# Substitutions in a minibinder against a YorD domain protein

The target is the bacteriophage SP-beta YorD domain-containing protein from Schleiferilactobacillus harbinensis.

Target sequence: MADNELKKVYRTYQTIRPDGTYFALMYWPPDVEVVHPYTTDPIPDELKAKLPFYDWSQLKWIDGSADTLKLQLSQLAAGLKSTGQTAATANTTATDAKTAAEGASSQAEQLQAALLEISDLVLSSTIAKDDTNPVEGGTK

Starting binder: SVEIYPLKSKDYDYLLVEITSDDGKRLTEVDITRAVVANVGLSPEYRGFEPMMVNRDNDTTVFVLLRKKKPPN

Computed backbone of the complex, before any changes:
């Protein structure tokens, strides 16, 4: 049990808890491996009066308030704007690429449907037995 | 409600049990014990796990850590 020292561990949450926080503080034996969604990274002092949220993509605590996140997005948008016409062209190109990707996905779906239709016609003329069912997933 | 999270260690298997009050009332020691017995103590897949510590986060959330010695390699 507490045979030595315990280490401070935060359980991180991605959805606000009923107590209005994104974490729970606990203390673990030092031999326990700390992996997602737990961290030993301390909450920085500047965030203690705010809404600490552990961002797993940055591996650090950030302010989880909506206003802070909106400000970060604003600053990124302003940075992109500073590249002038190239940034505007890139956004248009990205939109066109997205539309093309959606079209390619739709075409892939149409081809898949056509292949299934052809396969069905072949199967209809030569009845073949297929007994394989999906294995059910585990439940706890 | 109860959630069970396995944790890794060299010499032990650990279970972290998160107990959350469904009605917003404070979890009593009886509530905590009952939850651990029902979800771990009576479960054949968790045989041998013994509670070693309780961390109360707040009135409605409590974590119980259990451990079981791993068999020798």
């Amino acid at each position: 049990m507490a045979d030595n020292e315990l280490k401070k561990v935060y359980r991180t949450y991605q959805t606000i808890r009923p107590d209005g926080t994104y974490f729970a503080l606990m203390y673990w034996p030092p031999d326990v491996e700390v992996v997602h969604p737990y961290t030993t990274d301390p909450i920085p002092d500047e965030l203690k009066a705010k809404l600490p949220f552990y961002d797993w993509s940055q591996l650090k605590w950030i302010d989880g308030s909506a206003d802070t996140l909106k400000l970060q997005l604003s600053q990124l948008a302003a940075g992109l704007k500073s590249t002038g016409q190239t940034a505007a062209t890139a956004n248009t190109t990205a939109t066109d690429a997205k539309t093309a990707a959606e079209g390619a996905s739709s075409q892939a779906e149409q081809l898949q449907a056509a292949l299934l239709e052809i396969s069905d016609l072949v199967l209809s003329s030569t009845i073949a037995k297929d007994d394989t069912n999906p294995v059910e997933g585990g439940t706890k | 409600s109860v959630e069970i999270y396995p944790l890794k260690s060299k010499d032990y298997d650990y279970l972290l049990v998160e107990i959350t009050s469904d009605d917003g009332k404070r979890l009593t020691e009886v509530d905590i014990t009952r939850a651990v017995v029902a979800n771990v103590g009576l479960s054949p897949e968790y045989r041998g796990f013994e509670p070693m510590m309780v961390n109360r986060d707040n009135d409605t959330t409590v974590f119980v850590l259990l451990r079981k010695k791993k068999p020798p390699n």

All structures and binding effects described here are computed predictions, not measurements.

## L7I and E45A

Problem: How does the starting binder respond to L7I with E45A?

Solution: The variant is much less likely to bind, by the model, and is dropped. Binder L7 packs against target W28 and V32, while binder E45 has no steady contact. The variant cannot be placed reliably on the target, and neither substitution can be blamed alone.

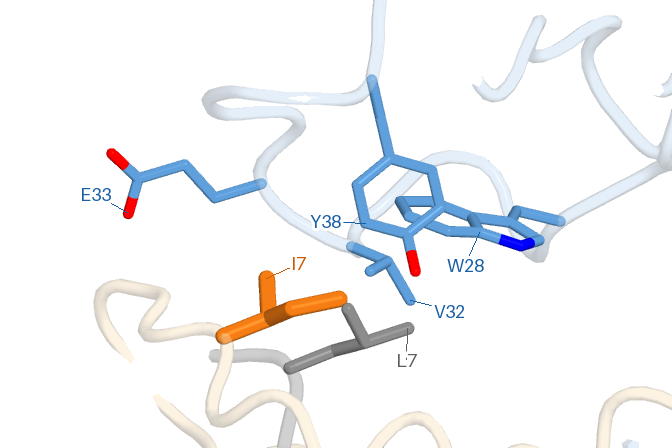
L7I near target W28, V32, E33 and Y38, with the old side chain gray, the new one orange and target residues blue. Each close-up shows one of several predicted models, with close polar atoms joined by dashes; the text counts only contacts that most of the models share.

## N55F

Problem: What happens with N55F, in the binder's third strand?

Solution: This variant is predicted to bind more weakly, so the parent stays. Binder N55 rests against target M26 and hydrogen bonds to the backbone of target Y27. Phenylalanine cannot make that bond, which may explain why the modelled complex becomes uncertain.

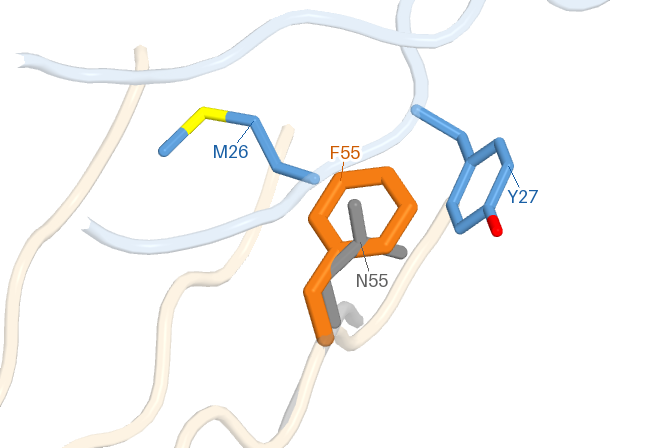
N55F beside target M26 and Y27.

## Y5F, E18R and F63L

Problem: What do Y5F, E18R and F63L do together?

Solution: They give what is expected to be a much weaker binder, and are discarded. Binder Y5 only grazes target R11 and Y38, binder E18 hydrogen bonds to target Y13, and binder F63 lies against target A24 and M26. With three changes and no dependable pose, the cause is unresolved.

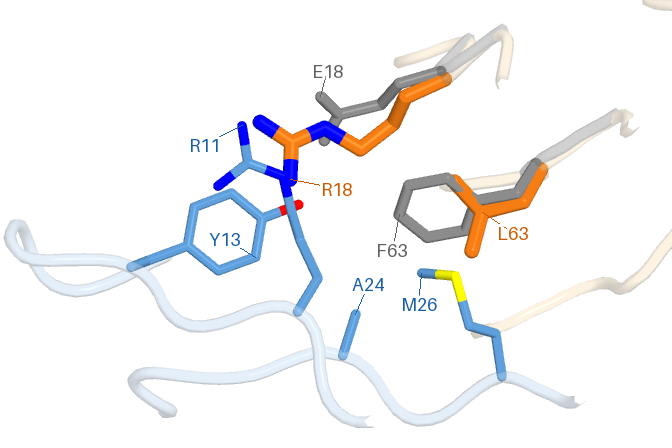
F63L and E18R laid onto the parent's pose, near target R11, Y13, A24 and M26.

## F63L

Problem: What does F63L do alone?

Solution: Predicted binding is again much weaker, and F63 stays. Leucine is hydrophobic too, yet the model finds no convincing complex. The broad ring on the binder's fourth strand probably covers target A24 and M26 in a way the smaller, branched side chain cannot.

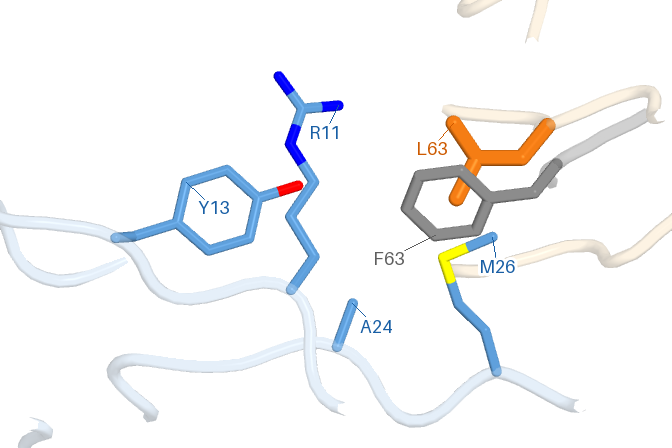
F63L among target R11, Y13, A24 and M26.

## S9H and E45D

Problem: How do the loop substitutions S9H and E45D fare?

Solution: By the model, this variant is less likely to bind, and it is set aside. Binder S9 touches and hydrogen bonds to target D31, whereas binder E45 makes no lasting contact. Histidine may fit poorly there, but the pose is uncertain and the two effects cannot be separated.

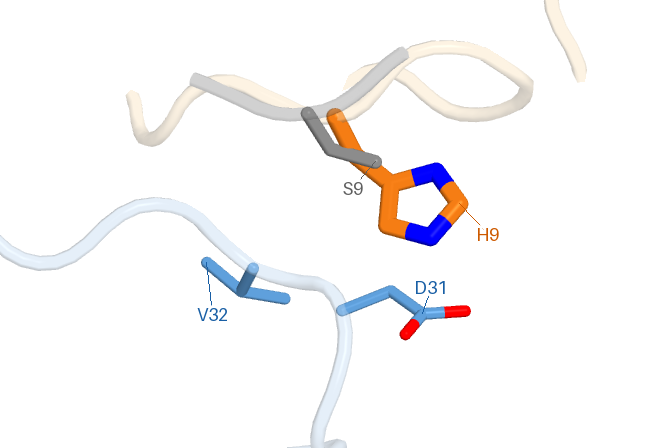
S9H near target D31 and V32.

## S9N

Problem: What follows from S9N?

Solution: A much weaker binder is expected, so serine remains. Asparagine can also donate hydrogen bonds, but no reliable pose emerges. The binder's loop may need serine's small size and particular geometry beside target D31.

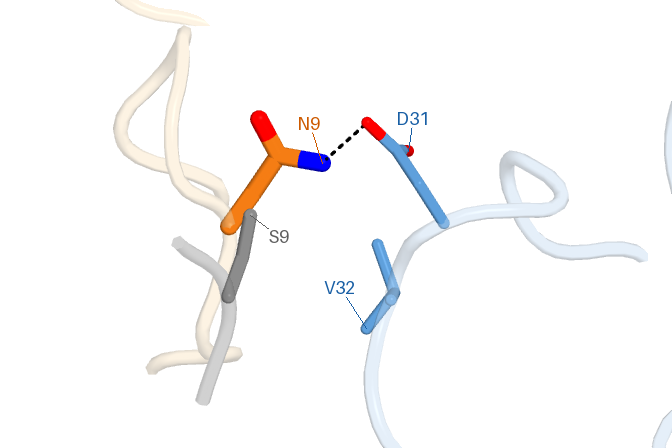
S9N beside target D31 and V32.

## Y5W

Problem: What does Y5W change in the binder's first strand?

Solution: The variant is predicted to bind more tightly and becomes the parent. Where tyrosine only brushed target R11 and Y38, tryptophan packs against target P37 and Y38 and hydrogen bonds to Y38. Its larger ring plausibly reaches surface that tyrosine left uncovered. Binder E3 also gains a salt bridge with target R11, while binder K8 stops packing against target E33.

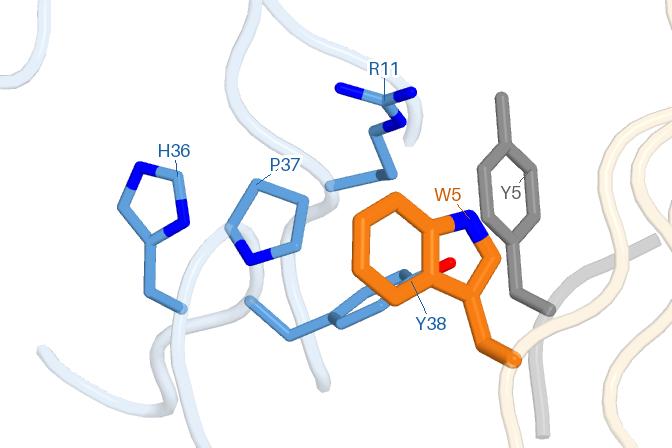
Y5W with target R11, H36, P37 and Y38.

## L16R

Problem: How does the new parent respond to L16R, in its second strand?

Solution: Binding becomes much less likely, by the model, and the substitution is rejected. Binder L16 sits against target M26, W28 and Y38. The variant has no trustworthy pose, probably because burying a charge in this hydrophobic patch is costly.

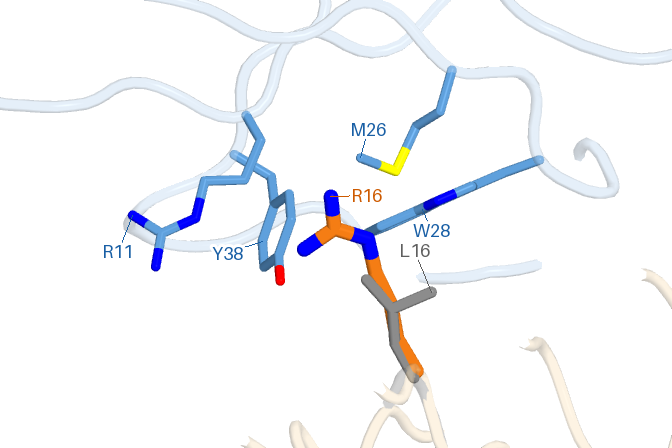
L16R laid onto the parent's pose, near target R11, M26, W28 and Y38.

## S9A, M53S and F63E

Problem: What is the combined effect of S9A, M53S and F63E?

Solution: The variant is predicted to bind far more weakly and goes no further. Binder S9 loses the hydroxyl that bonds to target D31, and binder M53 loses a side chain that skims target L6, Y27 and P29. F63E replaces the ring against target R11, A24 and M26 with a charge. That last change is a plausible culprit given F63L, but it is not isolated, and the pose is uncertain.

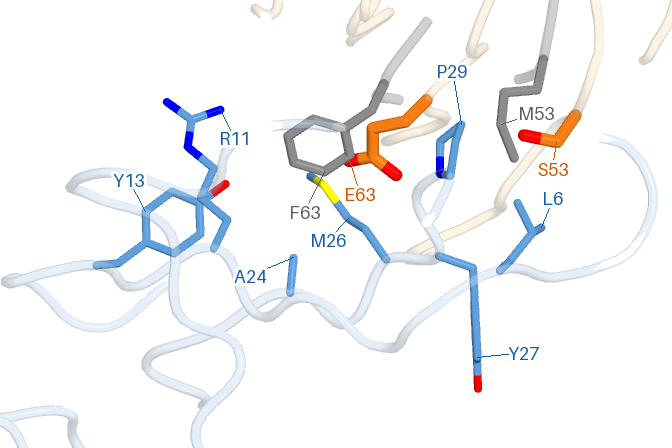
F63E and M53S near target L6, R11, A24, M26, Y27 and P29.

## M53R and N58I

Problem: What do M53R and N58I do in the third strand?

Solution: Predicted binding is about unchanged, and the parent stays. Binder R53, like methionine, hardly touches the target. Binder I58 packs against target P18 and D19, where asparagine only brushed R17 and D19, and binder S9 gains contact with target V32. Losses may offset this: binder Y14, M52 and N55 give up contacts with target D31, P29 and M26, respectively.

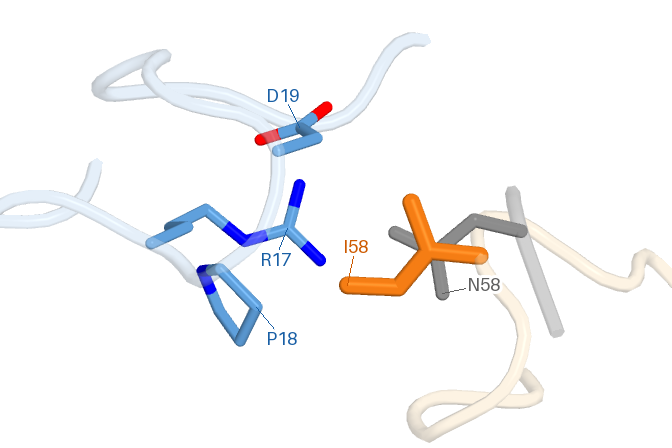
N58I, from the double variant, near target R17, P18 and D19.

## N58I

Problem: How does N58I behave alone?

Solution: The variant is about as likely to bind as the parent, by the model, and is not kept. Isoleucine again meets target P18 and D19, but binder Y14, L16 and M52 lose contacts with target D31, M26 and P29, respectively. A new local contact need not improve the whole interface.

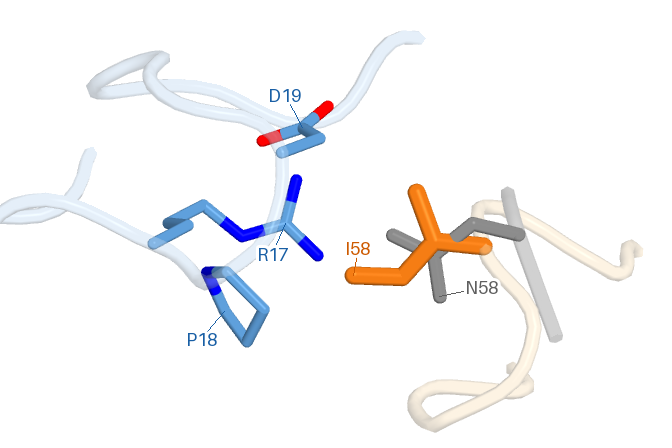
N58I alone, near target R17, P18 and D19.

## K8Q

Problem: What comes of K8Q, in the first strand?

Solution: This variant is expected to be a stronger binder, and Q8 is carried forward. Both lysine and glutamine hydrogen bond to target E33 backbone to backbone, so the contacts do not explain the gain.

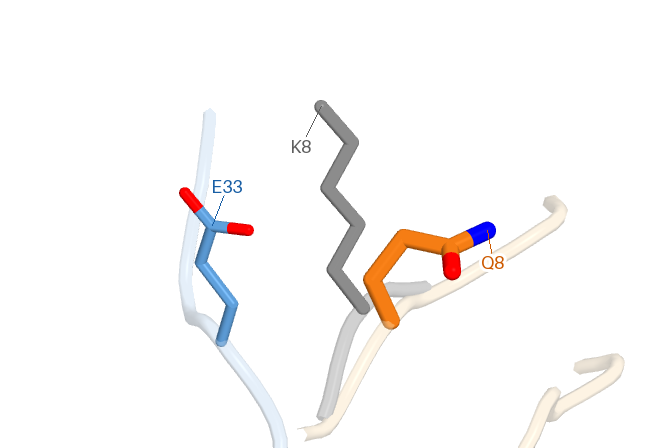
K8Q beside target E33.

## D57I

Problem: How does D57I affect the third strand's contacts?

Solution: Predicted binding weakens sharply, so D57 stays. The binder's aspartate forms a salt bridge with target R17, hydrogen bonds to the backbone of target L25 and touches target A24. Isoleucine keeps only the A24 contact, which binder F63 now loses. The polar bonds apparently outweigh any repulsion between aspartate and nearby target D19.

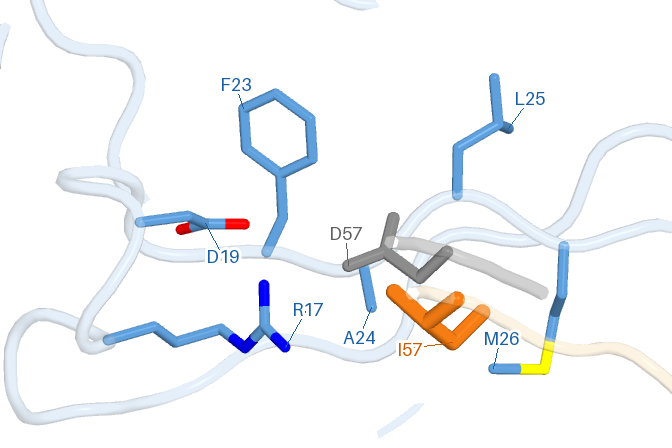
D57I among target R17, D19, A24 and L25.

## M52Q and N55Q

Problem: What happens when M52Q accompanies N55Q?

Solution: The pair makes binding more likely, by the model, and both enter the parent. Binder Q52 gives up methionine's contact with target P29. Binder Q55 keeps the hydrogen bond to the target Y27 backbone, which phenylalanine could not make, and packs against Y27 instead of M26. Binder E18 gains packing with target Y13, while binder Y14 loses its bond to target D31. Neither substitution can be credited alone.

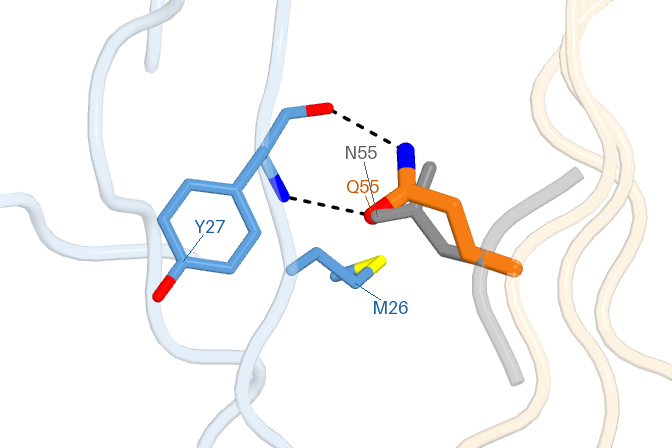
N55Q beside target M26 and Y27.

## L7T, L16M and M53L

Problem: What do L7T, L16M and M53L do together?

Solution: Tighter binding is predicted, and all three are kept. Binder T7 trades leucine's packing against target W28 and V32 for a hydrogen bond to the target E33 backbone. Binder M16 still covers target M26, W28 and Y38, and binder L53 touches target P29 where methionine touched L6.

Meanwhile, binder S9 and N58 lose hydrogen bonds to target D31 and D19, and binder Y14 leaves target P29. Threonine's new bond, unavailable to the isoleucine tried earlier, may help, but the gain belongs to the set.

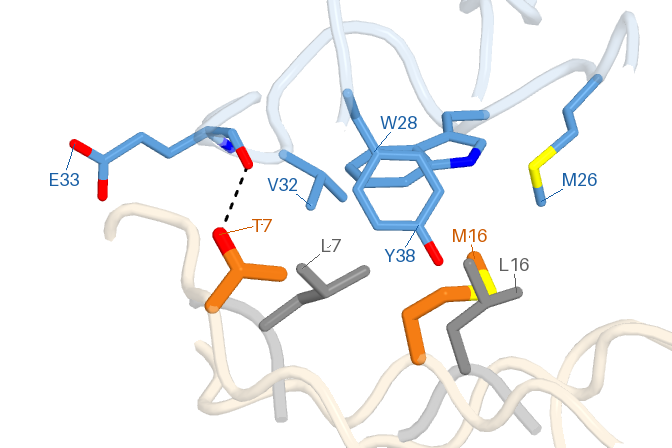
L16M and L7T near target M26, W28, V32, E33 and Y38.

## E18R

Problem: What does E18R do alone, in the second strand?

Solution: The result is expected to be a much weaker binder, and E18 stays. In this parent, the glutamate forms a salt bridge with target R11, and both touches and hydrogen bonds to target Y13. Arginine would put a positive charge beside R11, a likely reason the model no longer places the binder reliably.

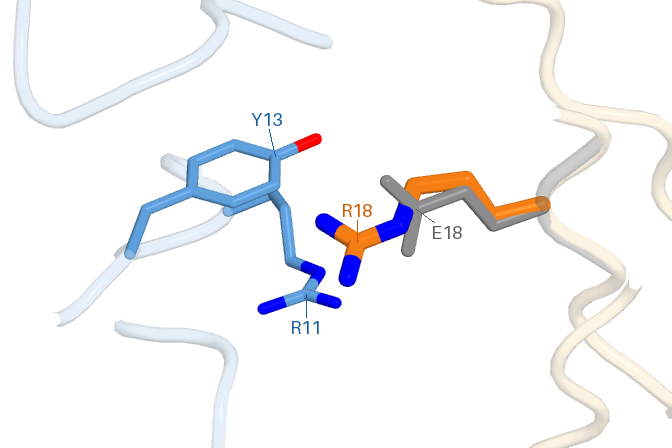
E18R laid onto the parent's pose, near target R11 and Y13.

## The final design

The best design carries Y5W, L7T, K8Q, L16M, M52Q, M53L and N55Q. It is predicted to bind much more tightly than the starting binder, with a confidently modelled interface.

Final binder: SVEIWPTQSKDYDYLMVEITSDDGKRLTEVDITRAVVANVGLSPEYRGFEPQLVQRDNDTTVFVLLRKKKPPN

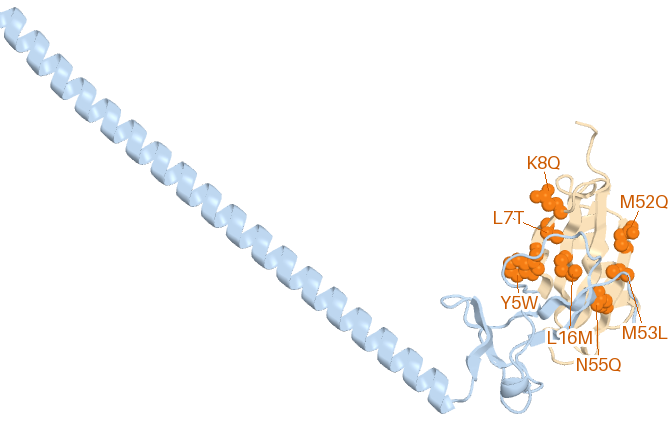
The final complex, with the target pale blue, the binder pale orange and the changed side chains as orange spheres.

## What this target wants

The predictions favor a hydrophobic center on the binder: leucine or methionine at 16 against target M26, W28 and Y38, phenylalanine at 63 over target A24 and M26, and tryptophan at 5 against target P37 and Y38. Binder Y14 adds packing against target V32, as binder L53 and L65 do against target P29.

Around that center, they favor acidic side chains facing the target's arginines: binder E3 and E18 at R11, and binder D57 at R17. Binder T7 and Q55 hydrogen bond to the target backbone at E33 and Y27, though each arrived with other substitutions. Glutamine is preferred to lysine at binder position 8, and the small serine at 9 is worth keeping beside target D31.

The model disfavors arginine at binder positions 16 and 18, leucine at 63, asparagine at 9, and nonpolar replacements that remove polar bonds, as in N55F and D57I.